# Tuning a minibinder against an ester cyclase

The target is an ester cyclase from Anaerolineae, or possibly one domain of it.

Target sequence: MSAEENKTLLRRYFDLFNRDWTAALKEYIADEELAHHIQFFETVFPNYQLVAEDMVAEGDKVVVRTRMHGRHQGSLMNIAPTGKEVTMPFMIIYRVANGKIIQHWLIADQMGLMQQIGAMPAPEALGE

The binding site includes a helical stretch from His36 to Phe41, a loop carrying Met77 and Asn78, and a methionine-rich region running from Gln110 to the terminal Glu128. The binder is a 77-residue miniprotein that meets this surface with two helices.

Starting design: SEEEKIEKQIKIVEKAIEFLEKLLKQLEAALKKLENDDDDDDEDVSYKIGQIKFQISMVREMLRYLRARLEALRRRQ

All structures here are computed, and every verdict on binding comes from a prediction, not a measurement. Each step makes one substitution in the current lead, the best binder so far.

1. What does Met62Leu do on the binder's second helix, where methionine lies against target Met77, Met111, Met114, Ala119 and Met120? It is predicted to improve binding, and the variant becomes the current lead. Leucine keeps target Met77, Met111 and Met114 and adds Gln110, while Met120 now meets binder Phe19. The branched, less flexible side chain may fit this greasy patch better, though contacts also shift elsewhere.

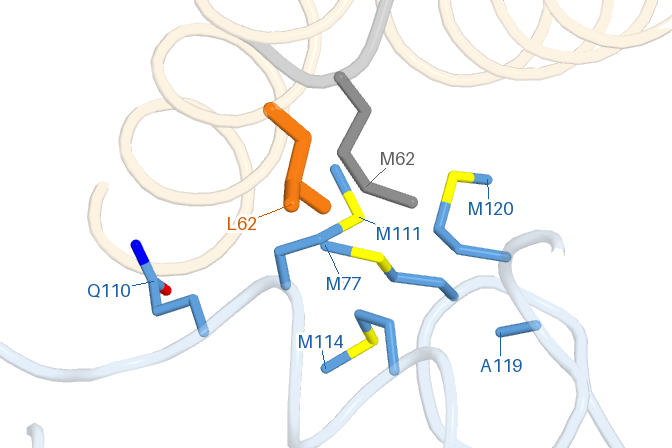
Met62Leu, with the old side chain in gray, the new one in orange, and target Met77, Gln110, Met111, Met114, Ala119 and Met120 in blue. Each close-up shows one of several predicted models, with close polar atoms joined by dashes; some don't hold up in repeat predictions, and the text doesn't count them.

2. Binder Val59 rests on target Met77, so how does Val59Ala fare? It ranks far lower than the current lead. Alanine only grazes Met77, and although binder Gln55 gains a hydrogen bond to that residue's backbone, this apparently cannot replace valine's nonpolar contact.

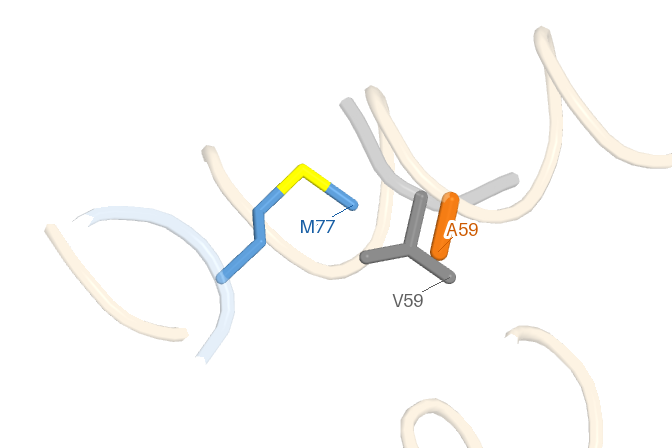
Val59Ala beside target Met77.

3. What happens with Leu20Phe, at a first-helix position touching target Met120? The modelled interface deteriorates sharply. Phenylalanine still reaches Met120, but binder Phe19 loses it, and binder Leu66 trades target Met111 for Met120. The larger ring probably disturbs its neighbors' fit.

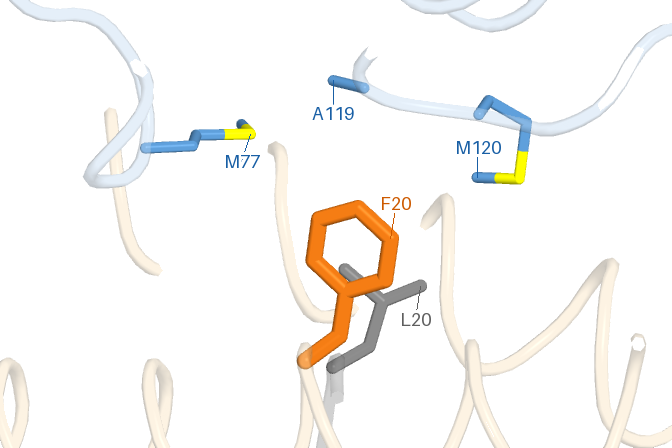
Leu20Phe with target Met77, Ala119 and Met120.

4. How does Gln51Lys affect a position that leans on target Phe40? The prediction hardly moves, and the lead keeps glutamine. Lysine touches the same ring, suggesting that the carbon stem of either side chain can supply this contact.

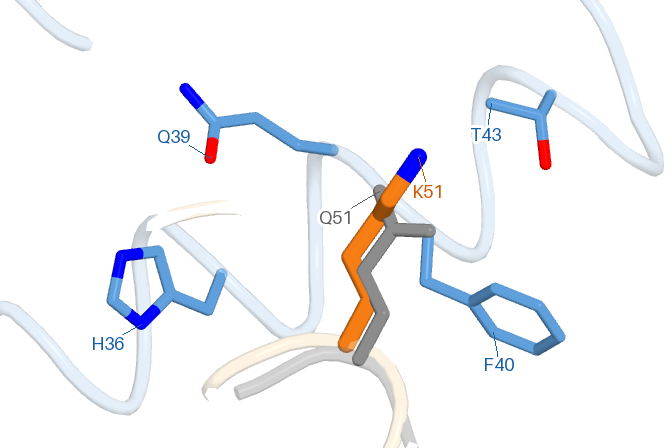
Gln51Lys near target His36, Gln39, Phe40 and Thr43.

5. Binder Met58 spans target Phe41, Met77 and Gln110, so what follows from Met58Ser? It is computed to be strongly unfavorable. Serine forms a hydrogen bond to Gln110 but reaches neither hydrophobic partner, and binder Leu62 loses target Gln110 and Met114. The polar bond seems a poor exchange for a long nonpolar side chain.

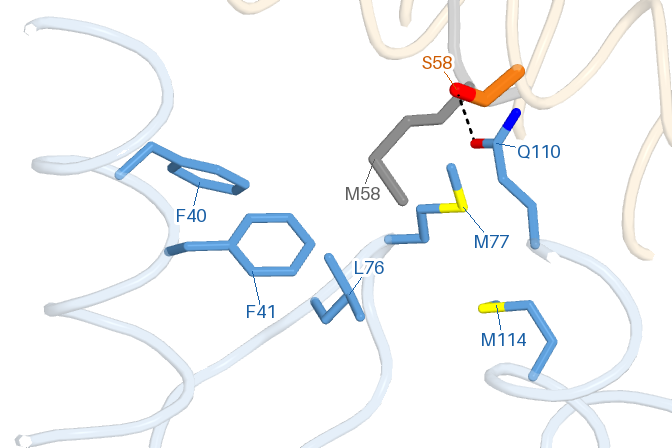
Met58Ser among target Phe40, Phe41, Met77, Gln110 and Met114.

6. What about Tyr65Trp, where tyrosine touches target Met111 and hydrogen-bonds to Glu128? This variant comes out far behind in the prediction. Tryptophan contacts both and adds target Leu126, but the hydrogen bond disappears, as does the contact between binder Ala16 and target Pro121. Its bulk may unsettle the end of the target chain.

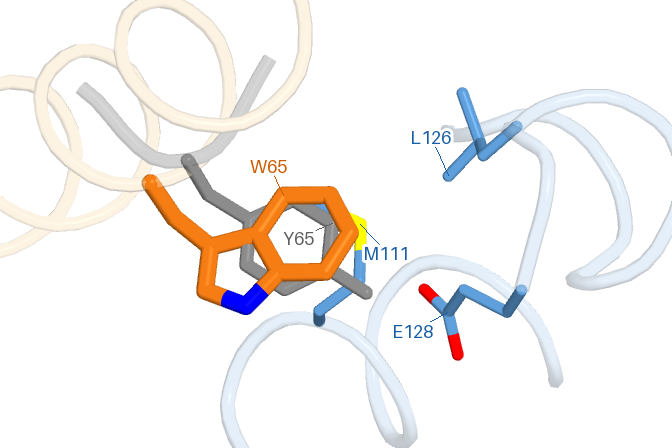
Tyr65Trp with target Met111, Leu126 and Glu128.

7. How does Met58Asn compare with the methionine that bridges target Phe41, Met77 and Gln110? It ranks far lower. The variant cannot be placed reliably on the target, so its contacts are unknown. As with serine, a shorter polar residue is probably ill suited to these hydrophobic surroundings.

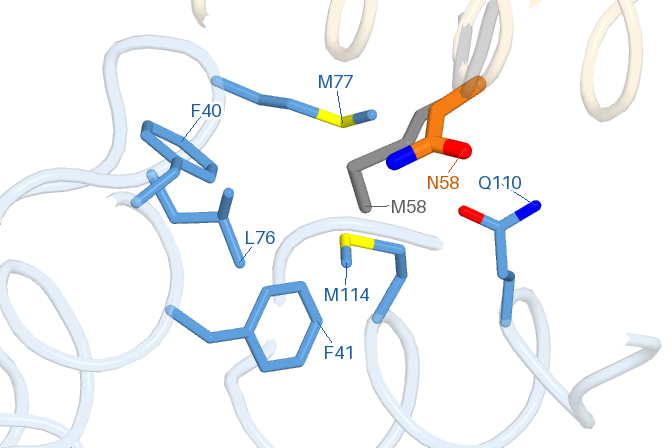
Met58Asn laid onto the earlier design's pose, with target Phe40, Phe41, Met77, Gln110 and Met114.

8. Binder Tyr47 lies along target His36 and Gln39, so what does Tyr47Asn bring? The modelled interface improves, and this becomes the current lead, carrying both Leu62 and Asn47. Asparagine only brushes those target residues, while binder Gln51 gains contact with Gln39. The aromatic ring may have sat awkwardly at this polar edge, but the contacts do not clearly explain the gain.

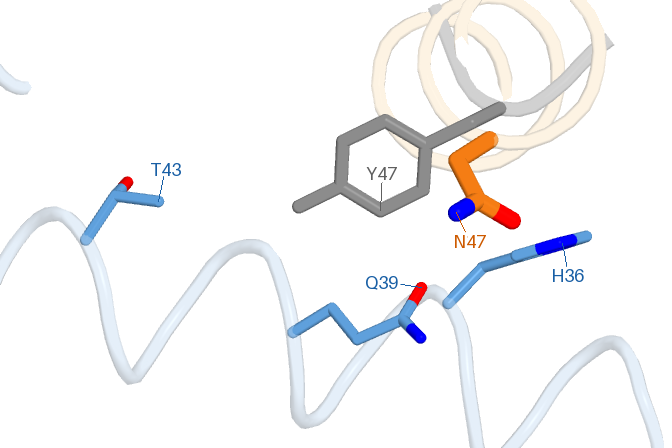
Tyr47Asn near target His36, Gln39 and Thr43.

9. What is the effect of Phe54Gly, at a ring that meets target His37, Phe40 and Phe41? It is predicted to impair binding. Glycine keeps only faint contact with His37 and Phe40, and binder Met58 shifts away from target Met77. Lost aromatic packing is the likely cause, perhaps compounded by glycine's tendency to loosen helices.

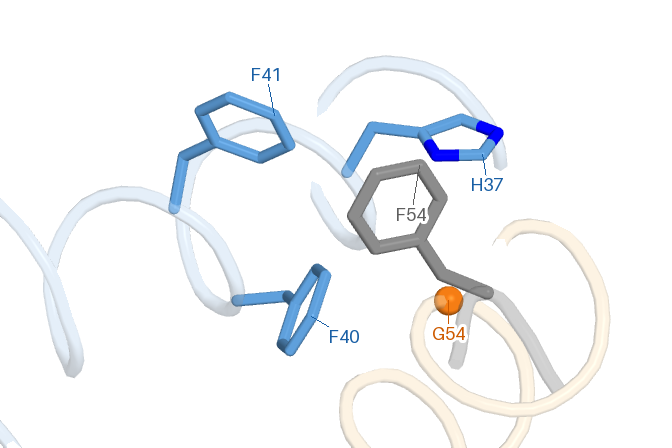
Phe54Gly facing target His37, Phe40 and Phe41.

10. Where binder Ala16 sits against target Met120 and Pro121, how does Ala16Leu turn out? It is computed to be unfavorable. Leucine keeps both partners, but binder Ile12 loses target Pro121 and Ala125, and binder Phe19 loses Met120. The extra volume may prop the first helix away from the target.

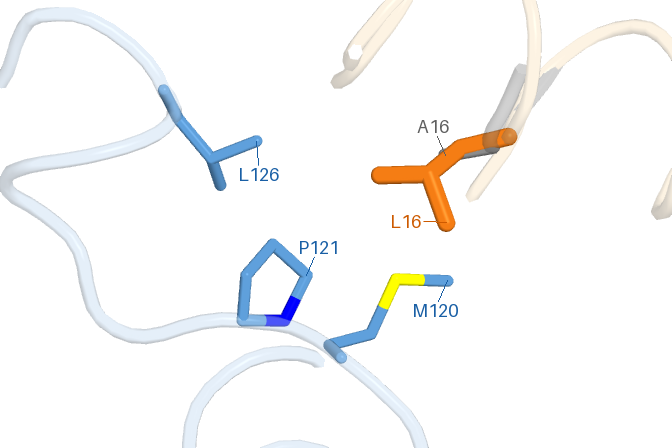
Ala16Leu with target Met120, Pro121 and Leu126.

11. What does Arg76Leu do near the binder's end, where arginine just skims target Gly127? The variant ranks about level with the current lead and is not kept. Leucine finds no lasting partner, which suggests that this position is peripheral.

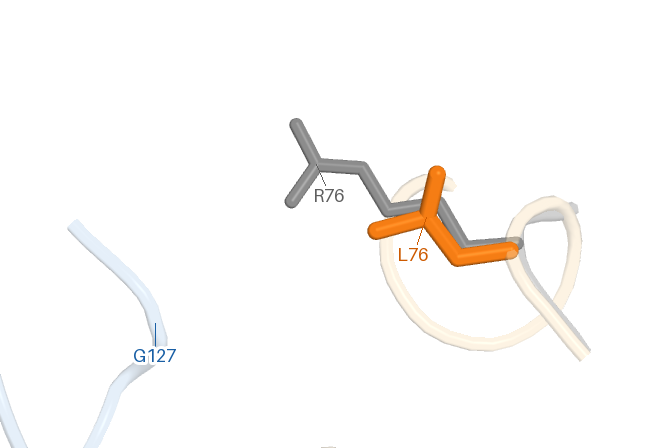
Arg76Leu near target Gly127.

12. Binder Gln26 hydrogen-bonds to target Asn78, so what comes of Gln26Ser? Predicted binding is essentially unchanged, and glutamine stays. Serine makes no consistent contact with the target. The bond probably contributes little, as is common when water can satisfy the same groups.

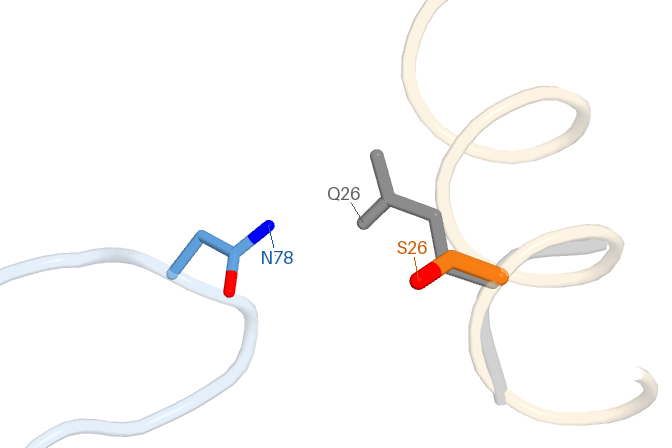
Gln26Ser beside target Asn78.

13. How does Asn47Thr fare, given asparagine's light touch on target His36 and Gln39? It comes out about even in the prediction, so the lead is unchanged. Threonine settles against His36, but closer contact there seems to earn nothing extra.

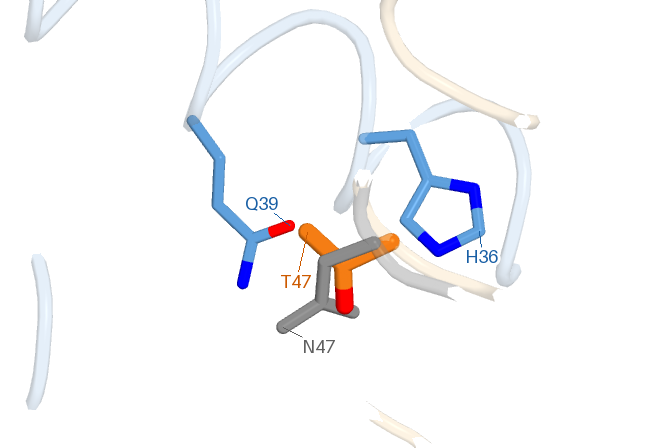
Asn47Thr with target His36 and Gln39.

14. What happens with Leu73Gly, where leucine makes only glancing contact with target Leu126 and Gly127? The design ranks lower. Glycine has no stable target partner, binder Gln9 loses its hydrogen bond to the backbone of target Glu124, and binder Val13 loses Leu126. The effect may be indirect, with glycine weakening the helix end that supports this part of the interface.

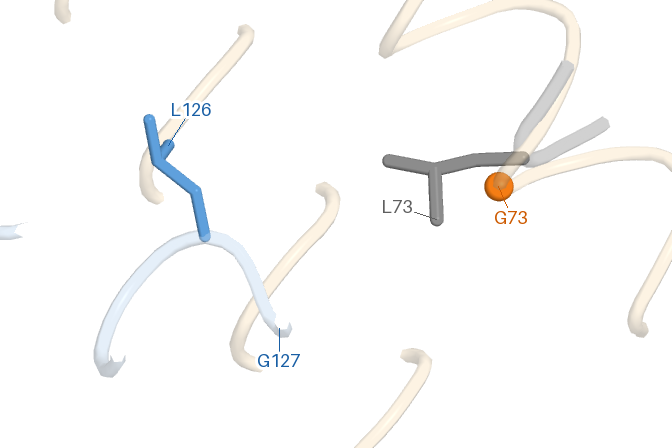
Leu73Gly near target Leu126 and Gly127.

15. Binder Tyr65 contacts target Met111 and hydrogen-bonds to Glu128, so what does Tyr65Lys do? It is computed to be roughly neutral, and tyrosine is retained. Lysine holds no steady contact, even with the oppositely charged Glu128. The hydrogen bond therefore looks dispensable, making bulk or shape the likelier explanation for tryptophan's result.

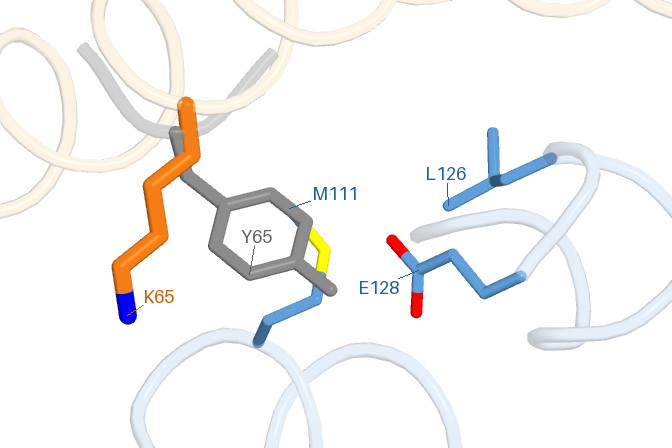
Tyr65Lys with target Met111, Leu126 and Glu128.

16. What results from Asn47Arg, where asparagine scarcely reaches target His36 and Gln39? The ranking stays about the same, and the lead keeps asparagine. Arginine lies against both residues, as tyrosine did, while binder Gln51 loses Gln39. Tyrosine's disadvantage thus seems to stem from its rigid ring more than from length or from touching these residues.

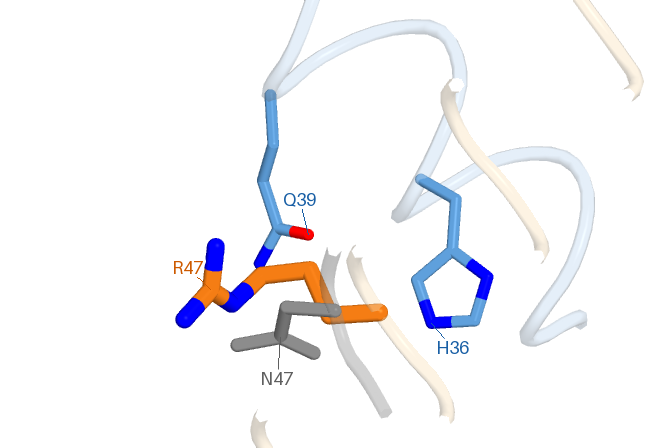
Asn47Arg beside target His36 and Gln39.

The best design overall is the lead from step 8, which combines Met62Leu and Tyr47Asn. It ranks far higher than the starting design, and its interface is predicted with confidence.

Final design: SEEEKIEKQIKIVEKAIEFLEKLLKQLEAALKKLENDDDDDDEDVSNKIGQIKFQISMVRELLRYLRARLEALRRRQ

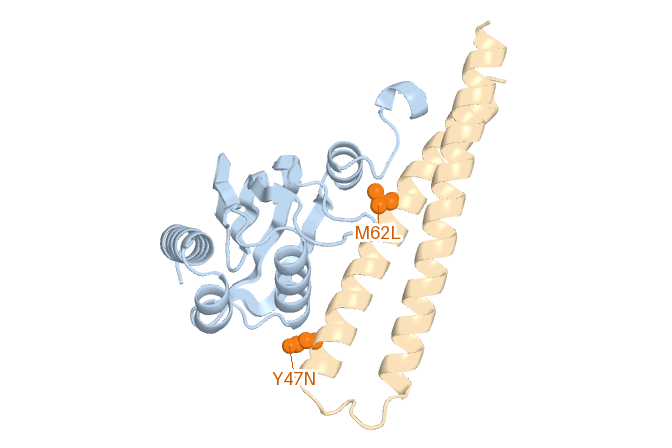
The final complex, with the target in pale blue, the binder in pale orange, and the substituted side chains Leu62 and Asn47 as orange spheres.

What does this target want from a binder? The predictions favor a hydrophobic stripe along the second helix. It needs an aromatic ring at 54 against target His37, Phe40 and Phe41, a long nonpolar side chain at 58 between target Phe41 and Met77, and valine over alanine at 59 against Met77. At 62, leucine is preferred to methionine amid target Met77, Met111 and Met114. On the first helix, a small alanine at 16 and a leucine at 20 suit the target loop around Met120.

The edges are more permissive in the predictions. Binder position 47 takes asparagine, threonine or arginine about equally, and positions 26, 51, 65 and 76 each tolerate a quite different residue. The predictions favor avoiding short polar residues at 58, tyrosine at 47, extra bulk at 16, 20 and 65, and glycine at 54 or 73, even though 73 hardly reaches the target.